# Shaping an antibody against a DUF3253 protein

The target was a DUF3253 domain-containing protein from Alphaproteobacteria: MTDMETPEGKSPAKDDPVAVAILGALANVSSLSFKDIAVHIAEHRRRPKDGPELWKRYLNAVKQQAVFLARQGRVEIIRKGEVADPNDFKGIVRLRLAQKKPK

The starting binder was an antibody Fv: VH: QVQLVQSGAEVKKPGASVKVSCKASGYTFEVFHIHWVRQAPGQGLEWMGRIVPFFDEAKYAPRLQDRVTMTRDTSTSTVYMELSSLRSEDTAVYYCARERLFPGYSKNGRAYWGQGTTVTVSS VL: DVVMTQSPLSLPVTLGQPASISCKSSQSVDPNSPFNTLNWFQQRPGQSPRRLIYKISNRASGVPDRFSGSGSGTDFTLKISRVEAEDVGVYYCMQIRVFSWTFGQGTRLEIK

The predicted pose of the binder on its target:
Amino acid sequence: MTDMETPEGKSPAKDDPVAVAILGALANVSSLSFKDIAVHIAEHRRRPKDGPELWKRYLNAVKQQAVFLARQGRVEIIRKGEVADPNDFKGIVRLRLAQKKPK
Amino acid sequence: QVQLVQSGAEVKKPGASVKVSCKASGYTFEVFHIHWVRQAPGQGLEWMGRIVPFFDEAKYAPRLQDRVTMTRDTSTSTVYMELSSLRSEDTAVYYCARERLFPGYSKNGRAYWGQGTTVTVSS
Amino acid sequence: DVVMTQSPLSLPVTLGQPASISCKSSQSVDPNSPFNTLNWFQQRPGQSPRRLIYKISNRASGVPDRFSGSGSGTDFTLKISRVEAEDVGVYYCMQIRVFSWTFGQGTRLEIK
Repeated sequence: MTDMETPEGKSPAKDDPVAVAILGALANVSSLSFKDIAVHIAEHRRRPKDGPELWKRYLNAVKQQAVFLARQGRVEIIRKGEVADPNDFKGIVRLRLAQKKPK
Repeated sequence: QVQLVQSGAEVKKPGASVKVSCKASGYTFEVFHIHWVRQAPGQGLEWMGRIVPFFDEAKYAPRLQDRVTMTRDTSTSTVYMELSSLRSEDTAVYYCARERLFPGYSKNGRAYWGQGTTVTVSS
Repeated sequence: DVVMTQSPLSLPVTLGQPASISCKSSQSVDPNSPFNTLNWFQQRPGQSPRRLIYKISNRASGVPDRFSGSGSGTDFTLKISRVEAEDVGVYYCMQIRVFSWTFGQGTRLEIK
């Protein structure tokens, strides 16, 4: 299943499962924080023994895959309303699907 | 156009099982939750559970968890709800409904419900 | 488990007059949560439920502006400013809490 915002077809089997989850989560919202996505993934994989902060175990993978997708132009990392450099960003950010239209 | 189309009415005897289908169209099937809600005659709405097609994982209402199973088939964009060991009090209209992954971020509030499936359990 | 309690359960109203329905939740609703929120549904006779209000106070697309939602914490209200004949039906508050739904008992609105 391809991202509707990109013309590039990728086999789902080639993307990392976290990348697939990121793209799926973004499909019907304007933006998400890394925590939003990590919580989403964690709550669907939670086992009875898992504590309330299971999402933290996914946070690094989510950040890594978000940067990977941003370098591919498939998502954008947004800081204070502007697209941030995926190789150098700090602070509170959100993630969105890459926009097709210029401003 | 988003649509959820359910299978037809069923008449069952106590102790049998029923499997209701909900075929989705007009949107990306995997990235929304599908909830099941039932309504006995003259009664309120009772949440039964939900399935996340992306993860193929379901969560059920505690009162029903021993008897309900929800599954999906991504190739046909269809969700199934199966209720076993039927009793007369399971007589109800069964609805499927779509919900966003992040309902607190919804921008338009549109709800999409199937047309309902009447299940009658009688001896 | 979440418990949602509606009041009143039966609401006869004169056509053209206002109506108000209360909903109390056993658990607080964070208005900024992406996962937890409060909705109002309308079910007309013989029909599937229709969402009227999402995120406590936002009207769903296509819902007339005579419907409004308000509240915070555990106490929520649906108001209809001028009841019309087509408003006959049952109204439910519903909380979404981390992918689970909980409905109130419903309030039957009838024209006197």

The site spanned two helical stretches of the target and the loop between them. One offered small side chains (Val20, Ala21, Gly24, Ala25), the loop added Asn28, Val29 and Leu32, and the other presented a more polar face (Asp36, His40, Glu43, His44).

Antibody residues are marked heavy or light and numbered sequentially along each chain. All structures and outcomes here were computed by a prediction model, and real binding may differ.

## 1. Changing residues around the site

For heavy H33E/R100P/Y105F with light V98A, the predicted change in binding was a decrease from the start. Heavy Arg100 had hydrogen-bonded to the target's Asn28 backbone, and heavy Tyr105 to its Asp36. Proline and phenylalanine cannot donate those bonds, which may have mattered, but the new complex was too uncertain to tell.

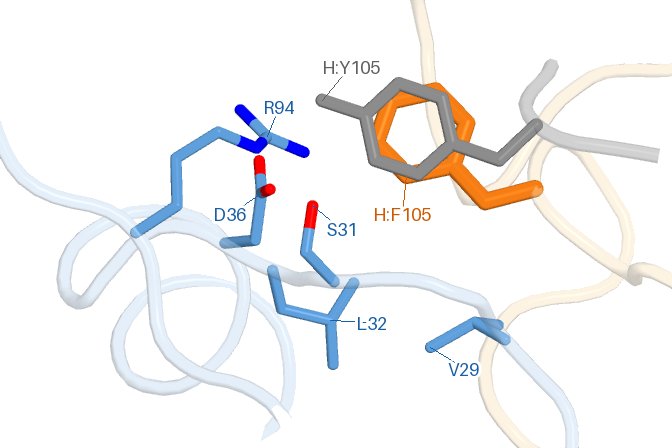
Heavy Y105F beside target Val29, Leu32 and Asp36, with the old side chain gray, the new one orange and target residues blue. Here and below, any dashes link polar atoms that lie close in one sampled model; the description keeps to bonds found in a majority of the models.

## 2. A hydroxyl and a leucine

With heavy F54Y/K107L, the antibody was predicted to bind less readily. Heavy Phe54 had rested against target Val20 and Ala21, while heavy Lys107 had grazed target Ser30. The mutations added a hydroxyl and removed a charge, but no reliable structure emerged to explain the decline.

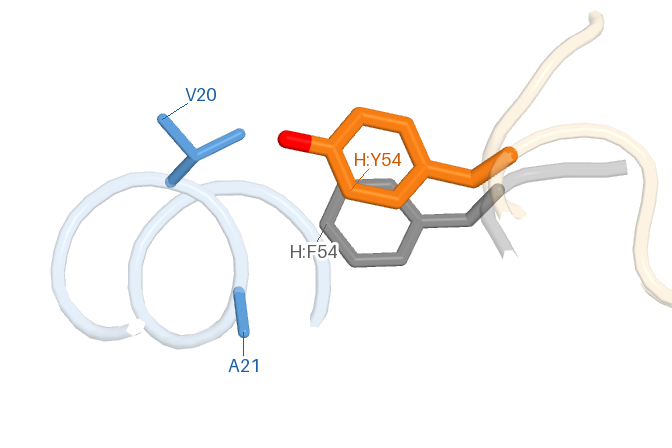
Heavy F54Y near target Val20 and Ala21, with the variant laid onto the earlier pose.

## 3. Aromatics in CDR-H2 and CDR-H3

Here's the takeaway for heavy F54Y/L101F: predicted binding deteriorated sharply. Heavy Leu101 had sat against target His40, and phenylalanine brought a larger, stiffer side chain there. The antibody could not be placed with confidence, so the cause stayed unclear.

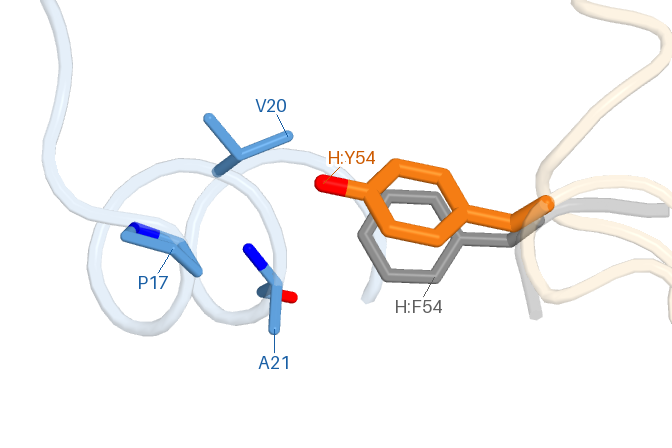
Heavy F54Y near target Pro17, Val20 and Ala21, overlaid on the earlier pose.

## 4. CDR-H3 and the light loops

The heavy L101P/Y105L and light S33D/F99Y mutations severely compromised predicted affinity. Heavy Tyr105 had supplied a ring for target Val29 and Leu32 and a hydroxyl for Asp36; leucine has neither. Proline may also have bent the loop, though the new arrangement was unresolved. The starting antibody remained the current lead.

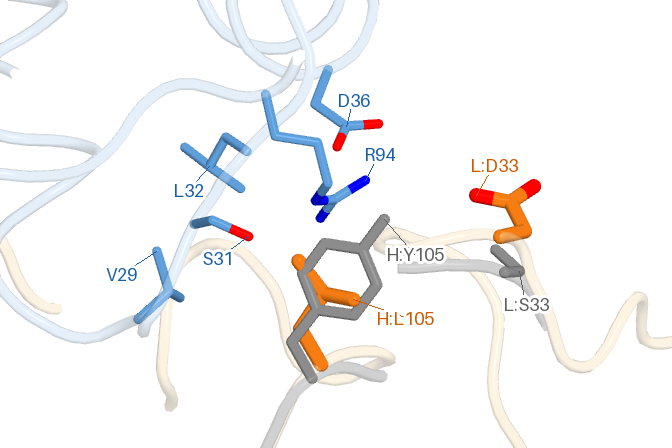
Heavy Y105L and light S33D, with target Val29, Leu32 and Asp36.

## 5. Tyrosines and an aspartate

Grafting heavy V31Y/F54Y/N108D onto the current lead improved its modelled grip. Heavy Val31 had touched target Gly24 and made a backbone hydrogen bond to Asn28; the larger tyrosine lay across Val20, Leu23 and Gly24. Heavy Tyr54 kept its neighbors, target Val20 and Ala21, and added a hydrogen bond to His40. Heavy position 108 made no steady contact in either form.

The antibody also shifted. Heavy Phe55 reached target Pro17 and Ile41, and heavy Glu57 formed a salt bridge with target Arg45, while heavy Tyr105 let go of target Asp36. Broader hydrophobic coverage may have outweighed that loss. All three mutations were carried forward.

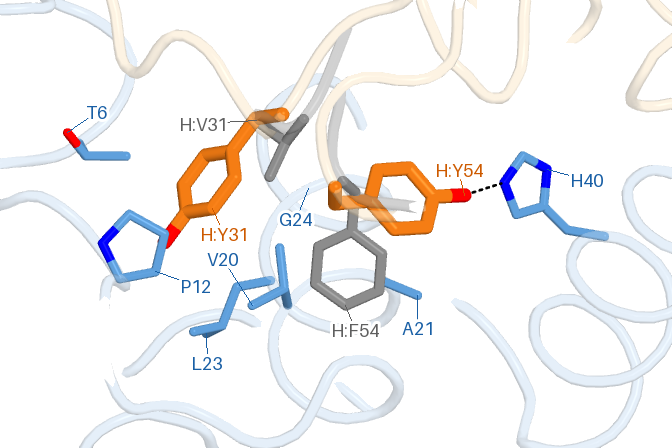
Heavy V31Y/F54Y near target Val20, Leu23, Gly24 and His40, with the old binder laid onto the new pose.

## 6. Methionine in CDR-H3

For heavy G26I/T28A/Y31F/F102M, the computed change in binding was a large decrease. Heavy Phe102 had nestled among target Ala25, Leu32, Asp36 and His40, whereas heavy Gly26 and Thr28 had no lasting contacts. Flexible methionine may fill that space less well than a flat ring, but its placement was uncertain.

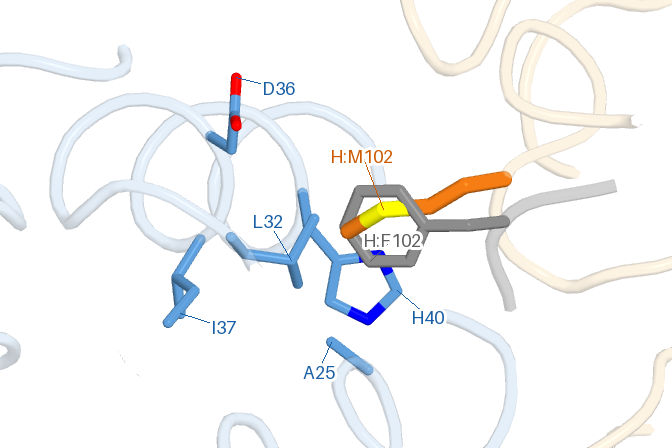
Heavy F102M among target Ala25, Leu32, Asp36 and His40.

## 7. Exchanging aromatic rings

Carrying heavy Y27N/F102I/Y105D, the antibody was expected to bind far less readily. Heavy Phe102 and Tyr105 had both leaned on target Leu32. No dependable pose emerged, but removing both rings and bringing a negative charge near target Asp36 were plausible costs.

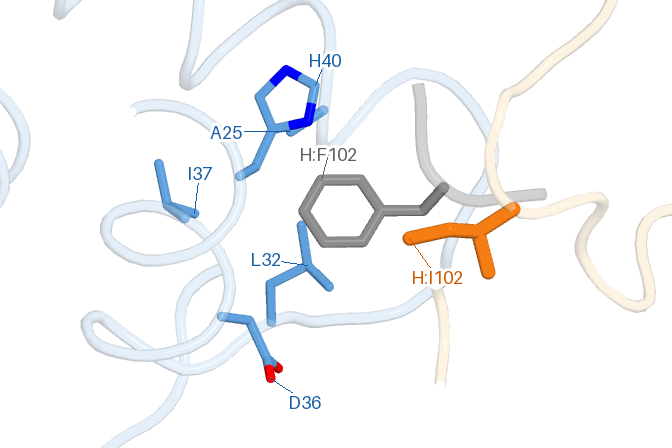
Heavy F102I near target Ala25, Leu32 and His40, overlaid on the earlier pose.

## 8. Mutating each heavy CDR

The takeaway for heavy G26P/Y31L/F55N/F102R was that predicted binding fell steeply. Heavy Phe55 had covered target Pro17, Ile41 and His44, and asparagine offers much less nonpolar surface. Arginine put a charge where heavy Phe102 had met mostly uncharged neighbors. Either could have hurt; the complex was too doubtful to say.

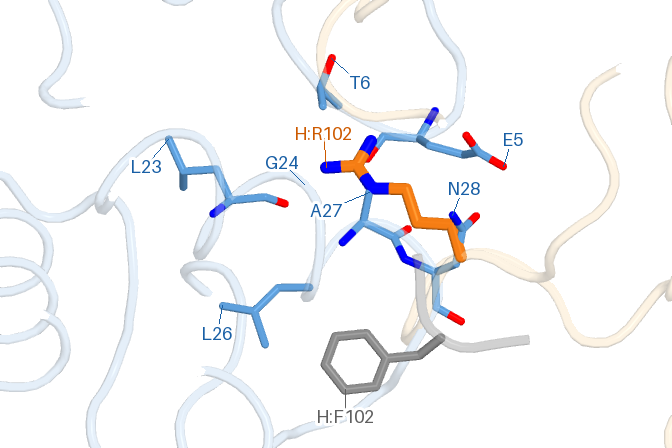
Heavy F102R with target Leu23, Gly24, Ala27 and Asn28, overlaid on the earlier pose.

## 9. Valine, histidine and leucine

The heavy F55V/R98H/F102L mutations greatly reduced expected affinity. Heavy Arg98 had made no stable target contact, while both phenylalanines sat in the interface. Their replacements stayed hydrophobic, hinting that size or ring shape mattered too, although no trustworthy structure backed this up.

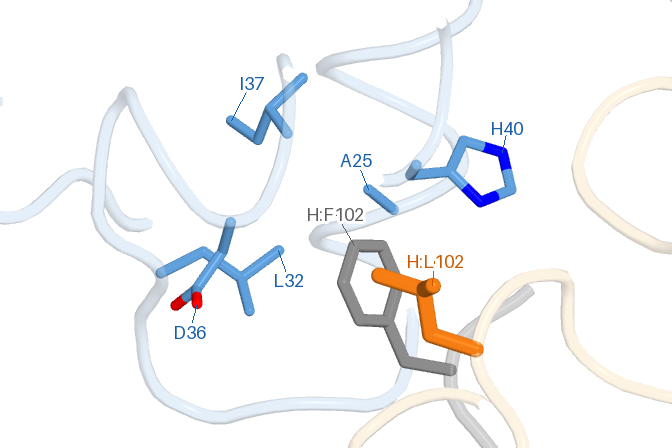
Heavy F102L near target Ala25, Leu32 and His40, overlaid on the earlier pose.

## 10. A ring and a positive charge

Adding heavy L101F and light V98K to the current lead loosened its predicted grip considerably. Heavy Leu101 had fitted against target Gly24, Ala25 and His40, and light Val98 had brushed target Glu43. Lysine might seem a natural partner for that glutamate, but there was no convincing pose to support a salt bridge. Design 5 stayed the current lead.

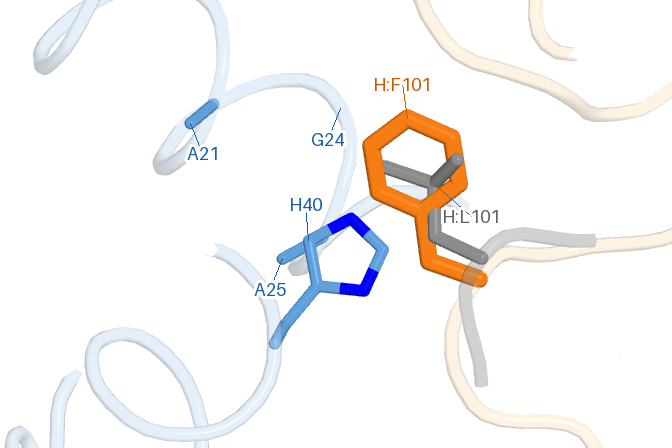
Heavy L101F beside target Ala21, Gly24, Ala25 and His40.

## 11. More hydrophobic side chains

For heavy Y31F/L101F/K107L with light A60V, the predicted change in binding was a large increase. The antibody shifted again. Heavy Phe31 met target Gly24 and Ala27, leaving Val20 and Leu23, and heavy Phe101 concentrated on target His40. Neither heavy Leu107 nor light Val60 consistently touched the target.

Heavy Tyr105 regained its hydrogen bond to target Asp36, while heavy Tyr54 lost its bond to target His40 and heavy Phe55 left target Pro17 and Ile41. These trades did not clearly explain so large a gain. Heavy L101F had also appeared in two much poorer designs, so its value may depend on accompanying mutations. This combination became the current lead.

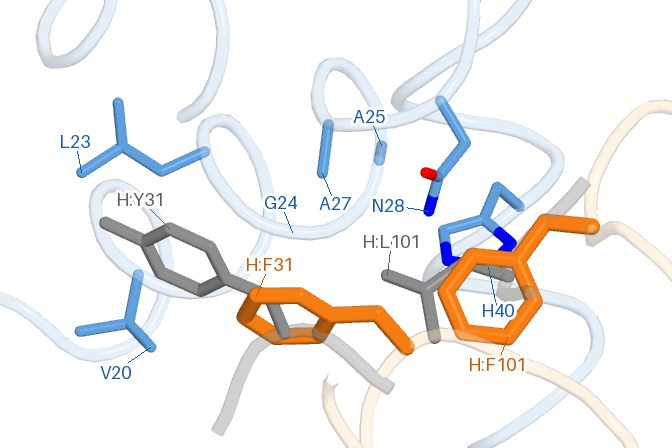
Heavy Y31F/L101F with target Val20, Gly24, Ala27 and His40.

## 12. A polar group on each chain

With heavy F31N and light F99Y, the antibody was predicted to bind more readily. Light Tyr99 preserved the ring's contacts with target Glu43 and His44 and added a hydrogen bond to His40, whose ring nitrogens are natural partners for a hydroxyl. Heavy Asn31 only skimmed target Gly24, Ala27 and Asn28, and heavy Phe55 recovered target Ile41.

The new bond plausibly helped, though neither mutation was tested alone. Both were carried forward.

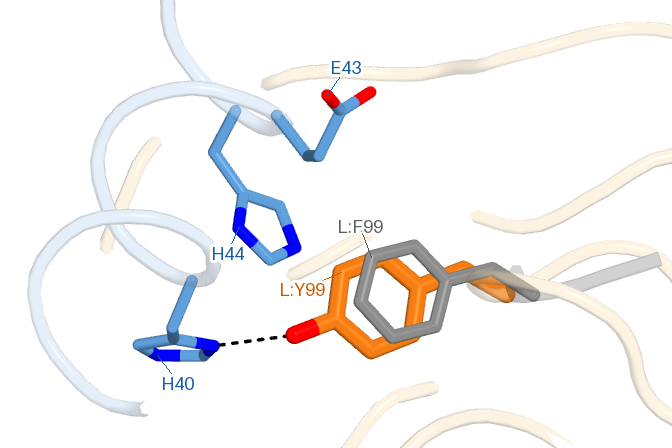
Light F99Y beside target His40, Glu43 and His44.

## 13. Glutamine, methionine and histidine

Here's the takeaway for heavy N31Q/Y54M with light P34H: modelled binding deteriorated badly. Heavy Tyr54 had hydrogen-bonded to the target's Pro17 backbone while covering Val20 and Ala21; the other mutated residues had made only glancing contact. The new geometry was unreliable, but losing that ring and hydroxyl seemed the likeliest cost.

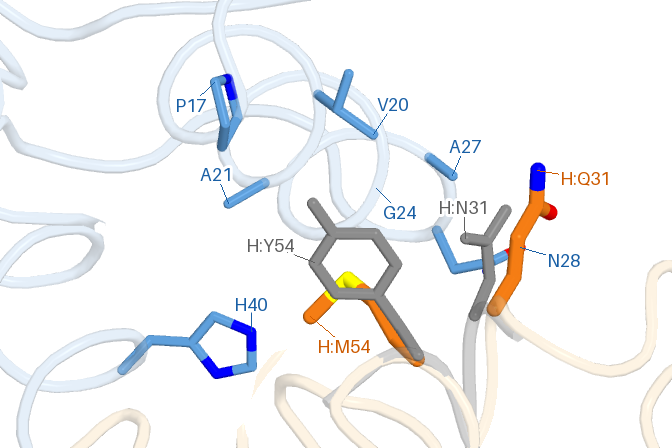
Heavy N31Q/Y54M near target Pro17, Val20, Ala21 and Asn28, overlaid on the earlier pose.

## 14. Around target Asp36 and His40

The heavy F55L/F101P/Y105F and light Y99F mutations strongly compromised computed affinity. They removed the heavy Phe55 and Phe101 rings from target His40, along with the tyrosine hydroxyls serving target Asp36 and His40. That may have dismantled too much of the interface, as no clear binding arrangement remained.

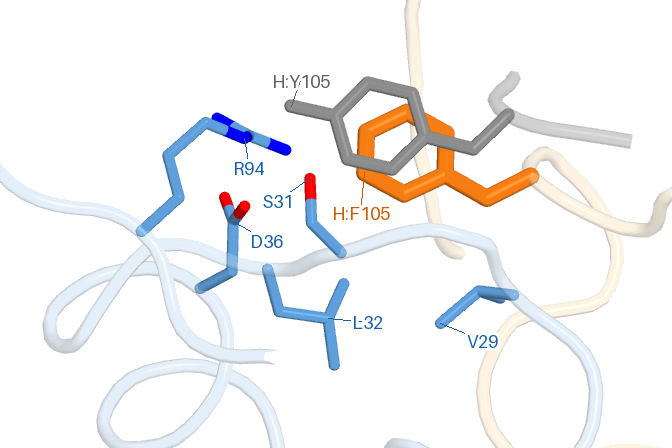
Heavy Y105F beside target Val29, Leu32 and Asp36.

## 15. Hydroxyls in CDR-H2

Grafting heavy F55Y/E57S onto the current lead left its predicted grip about the same. Heavy Tyr55 still met target His40 and His44 but exchanged Ile41 for Arg45. Heavy Ser57 stayed against target His44 and added a bond to its backbone, while heavy Tyr54 lost target Ala21. Gains and losses apparently balanced, and neither mutation was kept.

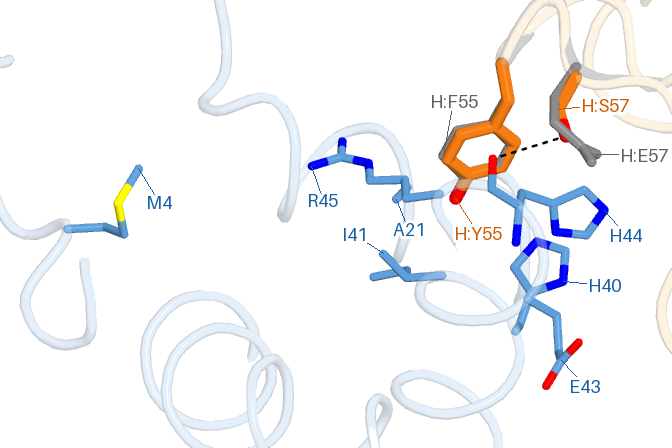
Heavy F55Y/E57S with target His40, Ile41, His44 and Arg45.

## 16. Phenylalanines and a glutamate

For heavy H33E/Y54F/Y105F, the expected change in binding was a large decrease. The original residues had hydrogen-bonded to the target's His44, Pro17 backbone and Asp36, respectively. Disturbing those bonds together probably contributed, though the resulting structure was too uncertain to read.

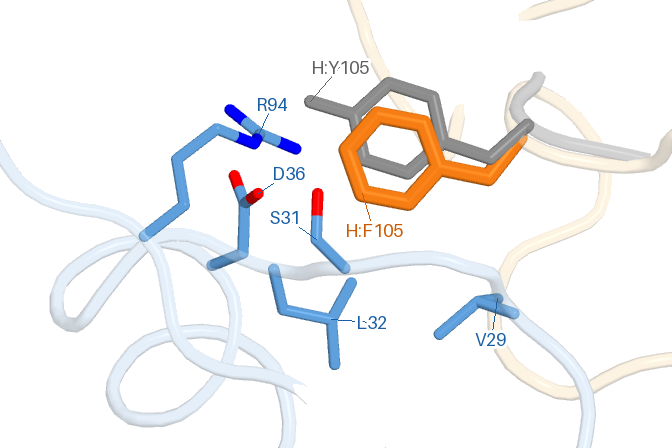
Heavy Y105F near target Val29, Leu32 and Asp36, overlaid on the earlier pose.

## 17. Tryptophan and glutamine

Given heavy Y54W/F101Q, the antibody was predicted to bind less readily. Bulkier heavy Trp54 lay on target Val20 and Gly24, giving up Ala21 and the Pro17 bond. Heavy Gln101 hydrogen-bonded to the target's Gly24 backbone and His40, where phenylalanine had simply nestled.

Elsewhere, heavy His33 lost its bond to target His44, and heavy Phe55 left target Ile41. The new hydrogen bonds apparently did not repay these losses.

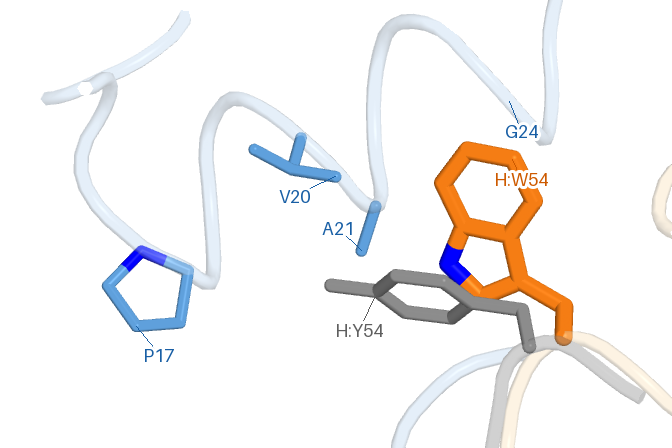
Heavy Y54W beside target Pro17, Val20, Ala21 and Gly24.

## 18. Ring swaps and an alanine

The takeaway for heavy F32Y/R50A/Y105F with light F35W was that predicted binding worsened greatly. Heavy Phe105 touched target Val29 and Leu32 but could not bond to Asp36. Light Trp35 kept target Val39 and also lost Asp36. Heavy Tyr32 left target Asn28, and heavy Ala50 gave up faint contacts with target Glu43 and His44.

Heavy Lys59 gained a bond to the target's His44 backbone but approached its like-charged Arg47. Both that repulsion and the abandoned aspartate may have contributed.

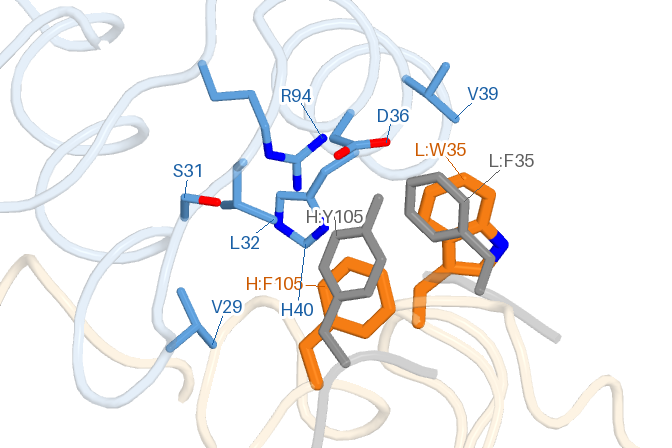
Heavy Y105F and light F35W with target Val29, Leu32, Asp36 and Val39.

## What this target wants

Design 12 was the best overall, with a confidently modelled interface and far better predicted binding than the start. It carried heavy V31N/F54Y/L101F/K107L/N108D and light A60V/F99Y.

Its sequence was: VH: QVQLVQSGAEVKKPGASVKVSCKASGYTFENFHIHWVRQAPGQGLEWMGRIVPYFDEAKYAPRLQDRVTMTRDTSTSTVYMELSSLRSEDTAVYYCARERFFPGYSLDGRAYWGQGTTVTVSS VL: DVVMTQSPLSLPVTLGQPASISCKSSQSVDPNSPFNTLNWFQQRPGQSPRRLIYKISNRVSGVPDRFSGSGSGTDFTLKISRVEAEDVGVYYCMQIRVYSWTFGQGTRLEIK

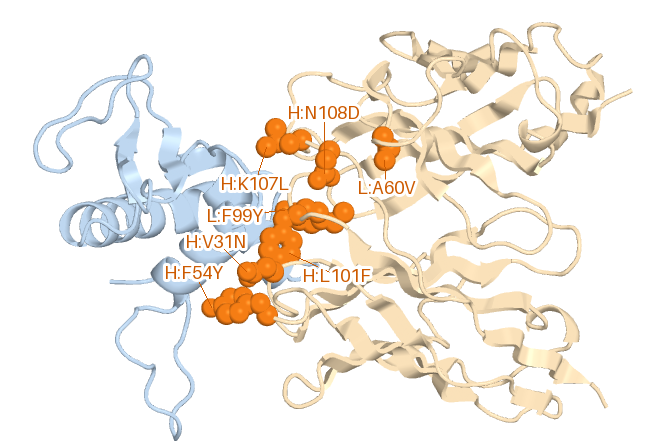
The whole final complex, with the target pale blue, the binder pale orange and side chains that differ from the start as orange spheres.

The predictions favored aromatic rings around target His40: heavy Phe55, Phe101 and Phe102, plus light Tyr99. Heavy Phe102 also reached target Ala25, Val29 and Leu32, and every design replacing it fared far worse, although always alongside other mutations. Heavy position 55 accepted tyrosine when paired with heavy E57S.

They also favored tyrosine where a ring could lie against the target with a polar partner in reach: heavy Tyr54 at the target's Pro17 backbone, heavy Tyr105 at its Asp36, and light Tyr99 at its His40. Heavy His33 supplied a hydrogen bond to target His44, and light Phe35 covered target Asp36 and Val39. Heavy position 31 looked more permissive, with tyrosine, phenylalanine and asparagine each appearing in an improved design.

The predictions argued against replacing the central rings with aliphatic or charged side chains, putting proline at heavy positions 100 or 101, and stripping hydroxyls from the interface tyrosines. Because mutations came in groups, these preferences are best read as applying to combinations.